The surface that the binder covered was a mostly helical face of the archaeal UPF0147 protein DRN49_00640, where a tryptophan and several other nonpolar side chains lay among charged and polar ones. The binder, a 74-residue miniprotein, met it with its second and third helices. Nothing was measured in a lab: every structure and outcome came from a model's predictions.

Target sequence: MVEDLSPARGSSLEESSSQSWEEKRDKAVQILEAVANDVGTPRNIRRAAKAAADELFNEKYTPAVRAANAIEMIEEIINDPNMPVFTRTQLWMAISILETIRSMPT

Starting binder: LEWLVERLQRFFREEMAGFGLDLIARAAIRFLRKYIRKLEADPSLSREEKVRRVEAKVDQIEEDFRELARQAAQ

Computed backbone of the complex, before any changes:
Amino acid sequence: MVEDLSPARGSSLEESSSQSWEEKRDKAVQILEAVANDVGTPRNIRRAAKAAADELFNEKYTPAVRAANAIEMIEEIINDPNMPVFTRTQLWMAISILETIRSMPT
Amino acid sequence: LEWLVERLQRFFREEMAGFGLDLIARAAIRFLRKYIRKLEADPSLSREEKVRRVEAKVDQIEEDFRELARQAAQ
């Protein structure tokens, strides 16, 4: 029926870390999209958060490269003095999650 | 400008101990080092201005982490 399942039950040991990074990805995306949708956040910051979230699904690159690119997008705006303090703490949390993806052994 | 990185590392070690912020603290140190390299590569800034900007960035990061620790204590 479904040889197409490819996820290789029981033999996905080499790929099991991708499930772990996907959980981390989803946590980071949740934070970034909450920032992107917060009308109390300046527009340039909302756009950077959305771009960072989108980059984590860019299938051209490995998860580590996606995380590195997303971190750079966030770091470009994280020192904006007009950013609310709560927003900046959220972005620090997102960066820390993305750093764990970037440093995963591959 | 390494003394300002060391100041922030000491802040994390001494004031933020016990709040479970170790991963976030490492991310902040890595960010600060990148920020310093960016300023050092900019020939339009005086050394005095570079020091002022790095010190202000450290102050901002310390405030952010005090807020994170306050939220964690609730």

Every change was made in the binder, and each step was compared with the baseline, the best design up to that point.

## Step 1: Position 71

Changing Q to E at position 71 reduced predicted binding. The glutamine, on the third helix, had only grazed the target's F86 and T89, yet the model could not place the variant reliably. A charge may have been unwelcome there, but such light contacts explained little.

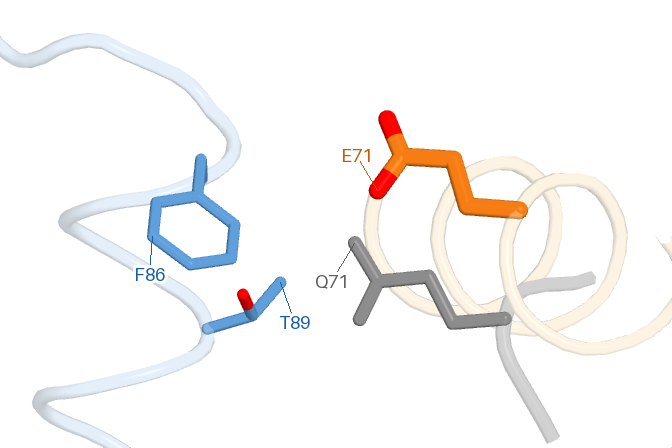
Q to E at position 71 near the target's F86 and T89, with the old side chain gray, the new one orange and target residues blue. Throughout, dashed lines are the polar contacts of just the one model drawn; some don't hold up in repeat predictions, and the text doesn't count them.

## Step 2: Along the third helix

Q to S at position 60, D to S at 64, E to M at 67 and L to Q at 68 together ranked lower. The original residues had covered the target's V85, R88, T89 and W92, with the binder's D64 forming a salt bridge to R88 and a hydrogen bond to W92. No dependable binding arrangement emerged. Losing the salt bridge was one possible cause among several.

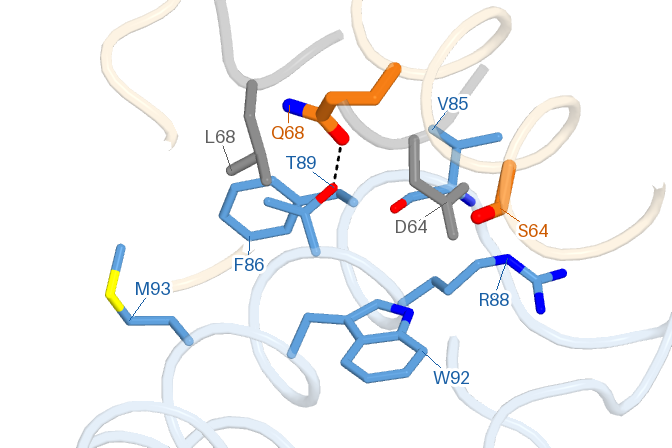
D to S at position 64 and L to Q at 68, near the target's R88, T89 and W92.

## Step 3: Positions 24, 28, 57 and 64

With I to F at position 24, A to M at 28, K to F at 57 and D to N at 64, the design was far less likely to bind, by the model. Its placement became uncertain. Larger side chains at 24 and 28 may have crowded the target's W92, while the binder also gave up charges facing N79 and R88. No single change could be blamed.

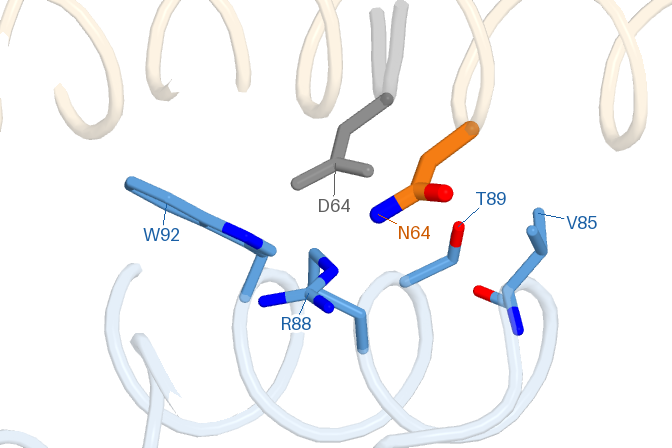
D to N at position 64, beside the target's R88 and W92.

## Step 4: Position 64

D to L at position 64, alone, had a strongly negative predicted effect. The model found no convincing complex. Leucine could neither pair with the target's R88 nor accept a hydrogen bond from W92. Together with the serine and asparagine variants, this suggested that the aspartate's charge mattered.

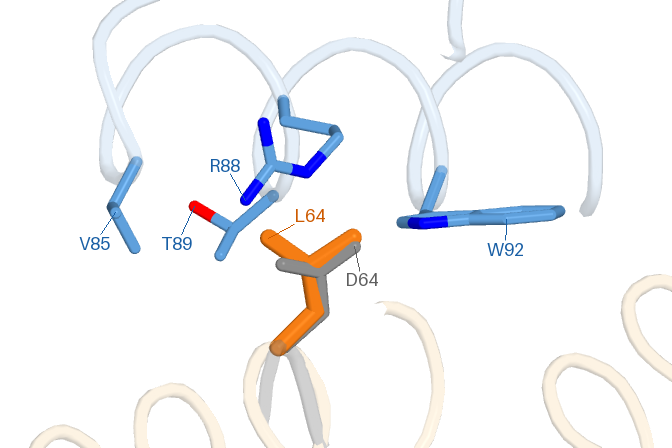
D to L at position 64 near the target's R88 and W92, with the variant laid onto the earlier pose.

## Step 5: Position 31

After F to E at position 31, predicted binding fell sharply. The phenylalanine, on the second helix, had rested against the target's E75, I78 and W92. Glutamate probably removed a nonpolar anchor and brought a like charge near E75, though the variant's position was too uncertain to show this.

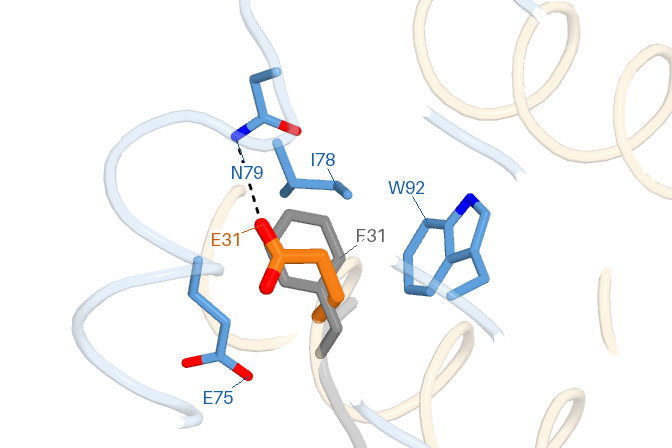
F to E at position 31, near the target's E75, I78 and W92.

## Step 6: Positions 27 and 68

A to E at position 27 with L to Q at 68 ranked far lower. The alanine had sat against the target's S96 and the leucine against T89, and the variant had no trustworthy fit. Repulsion between the new glutamate and the target's E99 was plausible, as was a cost from the more polar residue at 68.

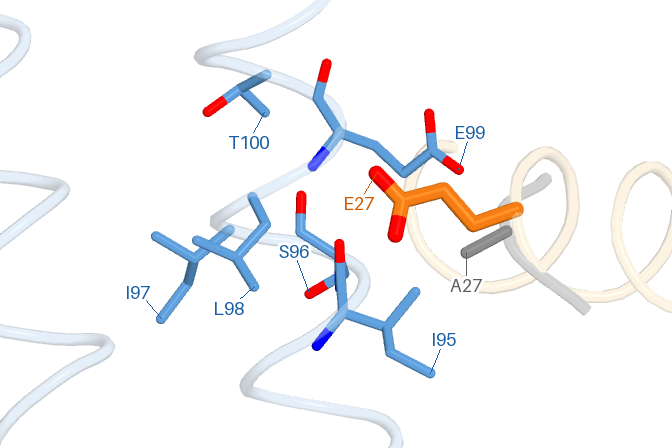
A to E at position 27 near the target's I95, S96 and E99, with the variant laid onto the earlier pose.

## Step 7: Position 28

A to T at position 28 left the design much less likely to bind, by the model. The alanine had lain directly against the target's W92, and with threonine the docking became unreliable. Like the earlier methionine, this branched side chain may have been too large for the space.

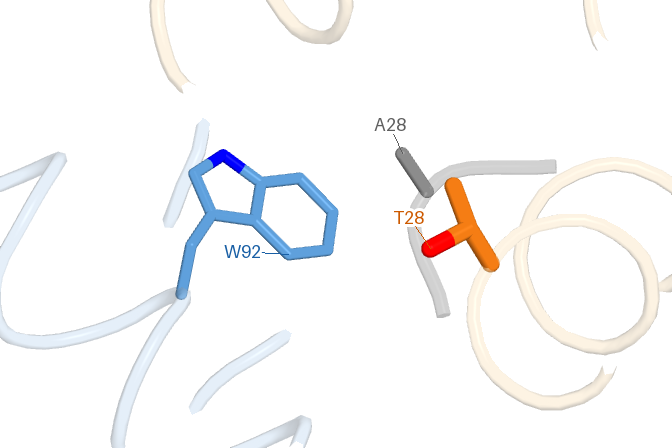
A to T at position 28, next to the target's W92.

## Step 8: Position 27

A to V at position 27 improved predicted binding. Where alanine had met the target's S96, valine reached I95 and E99. The binder's F31 also gained the target's I71 and I95, although a few contacts elsewhere, including one between the binder's I61 and W92, disappeared. A little more nonpolar bulk seemed to fill this spot better. The valine entered the baseline.

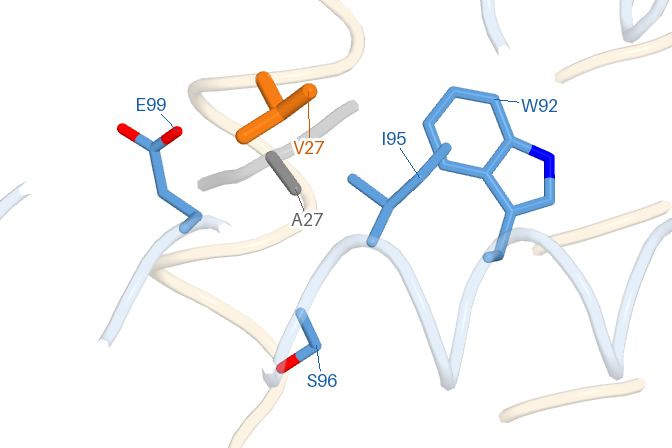
A to V at position 27, among the target's W92, I95, S96 and E99.

## Step 9: Positions 24 and 35

For I to T at position 24 with Y to F at 35, the predicted effect was strongly positive. Threonine kept the isoleucine's contacts with the target's W92 and S96 and added a hydrogen bond to S96. Position 35 only brushed the target's N79, before and after. The new bond offered a plausible explanation, but neither change was tested alone. Both were carried forward.

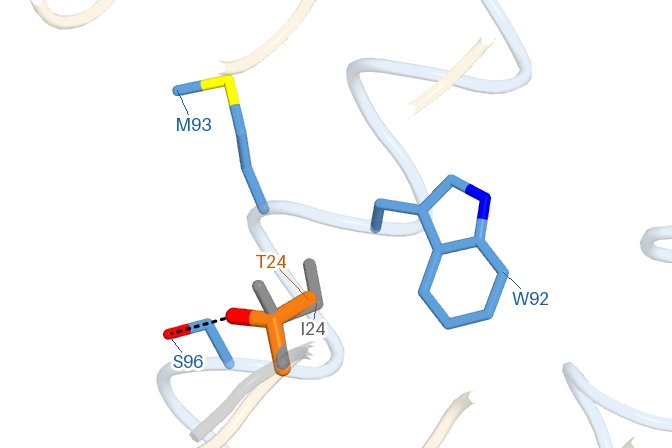
I to T at position 24, near the target's W92, M93 and S96.

## Step 10: Positions 23 and 31

L to N at position 23 and F to H at 31 greatly reduced predicted binding. Asparagine traded the leucine's contacts with the target's E99 and T100 for hydrogen bonds to S96 and T100. Histidine bonded to the target's N79 and retained E75 and W92, but lost I71, I78 and I95. The added hydrogen bonds apparently could not repay the lost nonpolar contact.

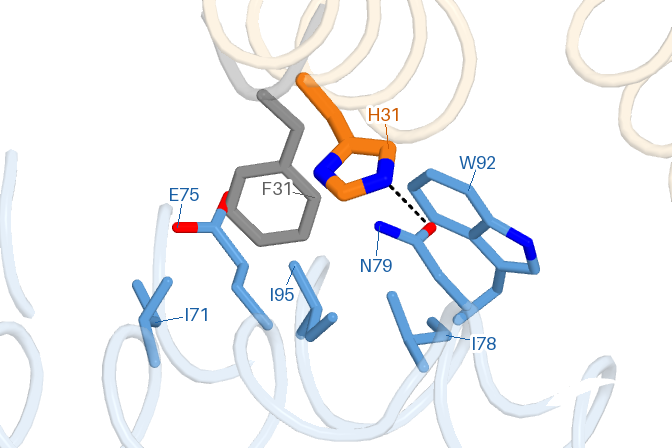
F to H at position 31, among the target's I71, E75, I78, N79, W92 and I95.

## Step 11: Positions 23, 30, 57 and 59

The design ranked higher with L to R at position 23, R to K at 30, K to A at 57 and D to E at 59. Arginine left the target's E99, stayed against T100 and hydrogen-bonded to S96. Lysine preserved the salt bridge from position 30 to E99, still near the target's like-charged R102. Alanine gave up a hydrogen bond to the target's N79, and position 59 made no lasting contact.

The binder also shifted: its V27 and I61 reached W92 and its K38 paired with the target's E76, while its F31 left I71 and I95. Credit could not be divided, and all four changes joined the baseline.

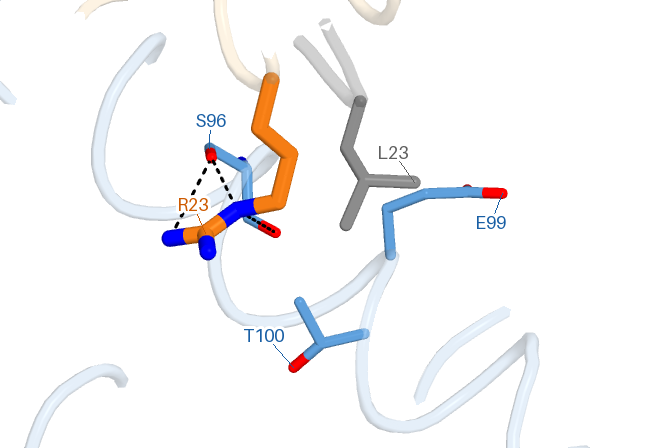
L to R at position 23, near the target's S96, E99 and T100.

## Step 12: Positions 23, 27, 31 and 67

R to K at position 23, V to P at 27, F to A at 31 and E to N at 67 had a negative predicted effect. The binder moved, and lysine lost the bond to the target's S96. Proline and alanine both lost the target's W92, while asparagine only skimmed V85 and T89. Proline may also have strained the helix. A new salt bridge from the binder's R26 to E99 replaced the one from K30, apparently without making up for the thinner interface.

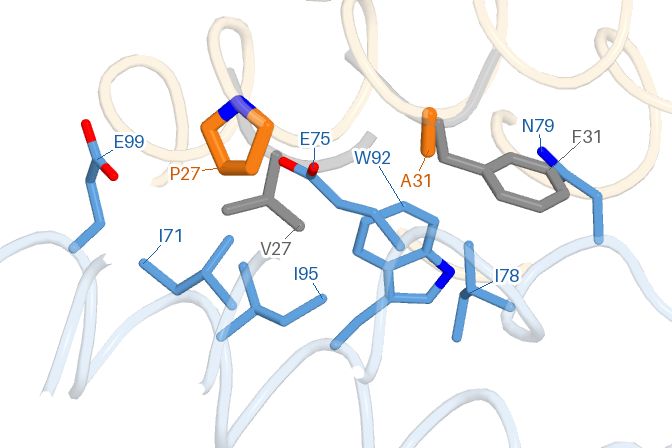
V to P at position 27 and F to A at 31 near the target's E75, W92 and I95, with the old binder laid onto the new pose.

## Step 13: Position 23

R to F at position 23 made the design less likely to bind, by the model. The ring leaned on the target's S96 and E99, but the hydrogen bond to S96 and the contact with T100 were gone, and the binder's V27 lost W92. Arginine's long, polar side chain seemed better suited to this polar patch.

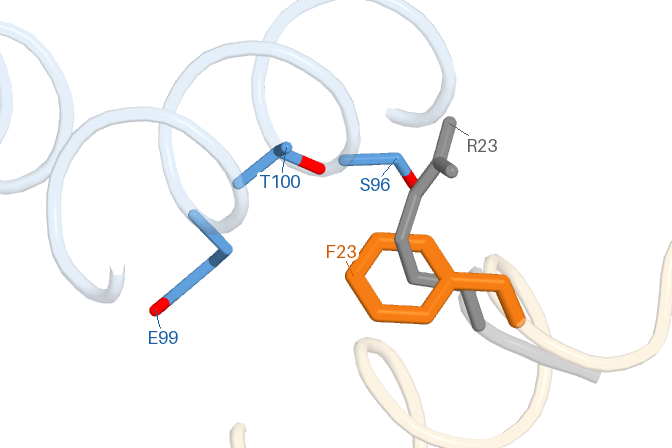
R to F at position 23, beside the target's S96, E99 and T100.

## Step 14: Positions 24, 30, 43 and 68

Predicted binding dropped steeply with T to I at position 24, K to R at 30, P to G at 43 and L to M at 68. Arginine kept the salt bridge to the target's E99, methionine exchanged M93 for W92, and position 43 lay in a loop without steady target contact. The binder's hydrogen bonds from positions 23 and 24 to S96, and from Q71 to T89, all vanished, which may have accounted for much of the drop.

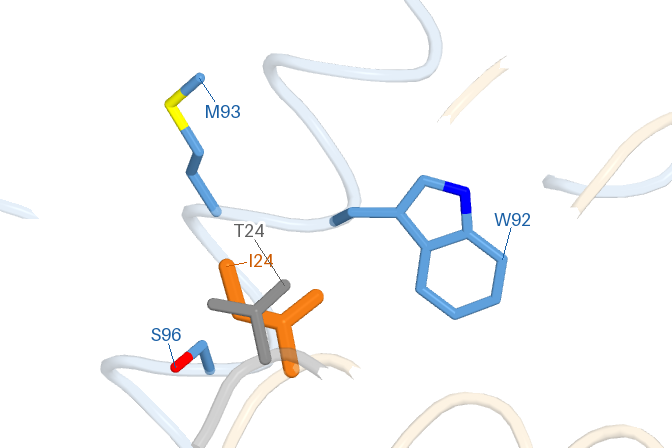
T to I at position 24, near the target's W92, M93 and S96.

## Step 15: Positions 24, 27, 57 and 59

Restoring four starting residues, T to I at position 24, V to A at 27, A to K at 57 and E to D at 59, ranked lower. Isoleucine gained the target's M93 but could not hydrogen-bond to S96, and alanine lost W92, I95 and E99. Lysine recovered its bond to the target's N79, while position 59 stayed uninvolved. The result was consistent with threonine and valine being useful, without isolating either.

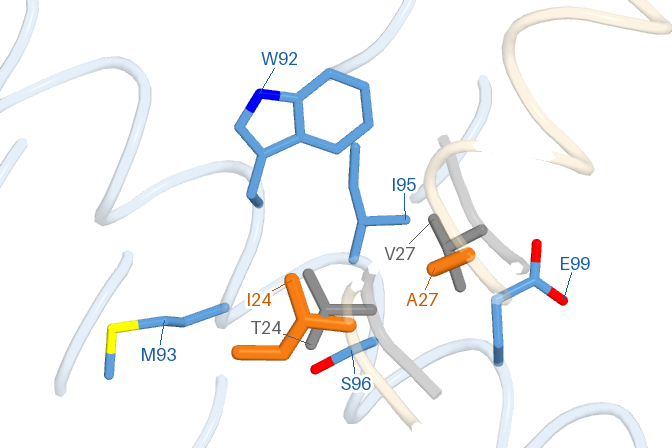
T to I at position 24 and V to A at 27, near the target's W92, I95, S96 and E99.

## Step 16: Position 31

The predicted effect of F to V at position 31 was large and negative. Valine still met the target's E75 and W92 but fell short of I78. The binder's K30 gained a salt bridge to E75, while its R23 and Q71 lost their hydrogen bonds and its I61 left W92. Nonpolar character alone seemed insufficient without the ring's reach.

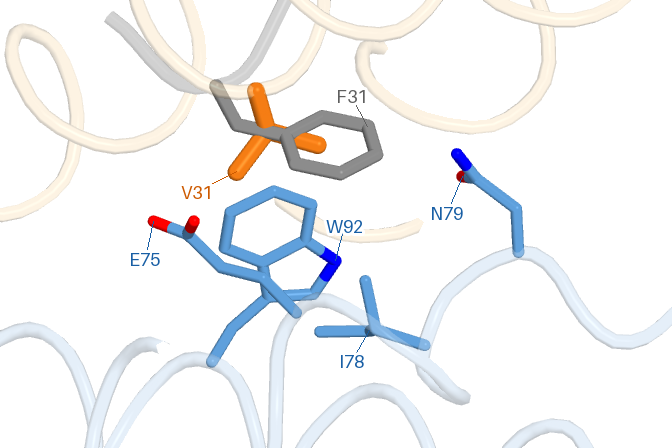
F to V at position 31, near the target's E75, I78 and W92.

## Step 17: Positions 16, 23, 29 and 31

M to I at position 16, R to Q at 23, I to E at 29 and F to Y at 31 ranked much lower. The model could not settle on a complex. Positions 16 and 29 had made no steady target contact, so any effect there may have come through the binder's fold. Losing the arginine or adding a hydroxyl near the target's I78 could also have contributed.

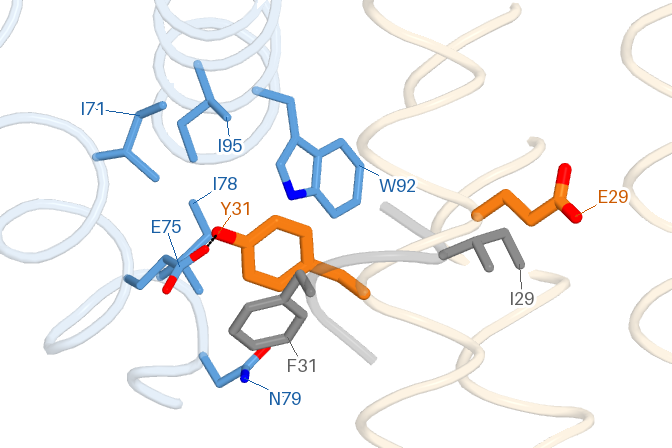
F to Y at position 31 and I to E at 29, with the target's E75, I78 and W92.

## The design and its target

The best design was the baseline from step 11, which ranked far higher than the start and had a confidently predicted interface. It carried R23, T24, V27, K30, F35, A57 and E59 in place of the starting residues.

Final binder: LEWLVERLQRFFREEMAGFGLDRTARVAIKFLRKFIRKLEADPSLSREEKVRRVEAAVEQIEEDFRELARQAAQ

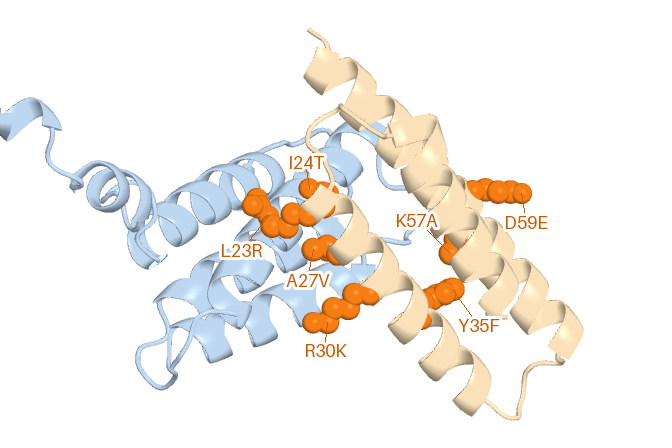
The whole final complex, with the target pale blue, the binder pale orange and side chains that differ from the start as orange spheres.

The predictions favored a binder fitted closely around the target's W92, with a small alanine at position 28, valine at 27 reaching toward I95, and phenylalanine at 31 extending to I78. On the third helix, the binder's I61, F65 and L68 lined W92 and its neighbors, while an aspartate at 64 engaged both R88 and W92.

Around that core, the model preferred arginine at 23 and, less certainly, threonine at 24, both bonding to the target's S96, with glutamine at 71 facing T89. Lysines at 30, 34 and 38 paired with the target's E99, E75 and E76, though their separate value was untested. The predictions argued against enlarging position 28, removing the charge at 64, putting glutamate at 71 or probably at 27, and making position 31 smaller or more polar.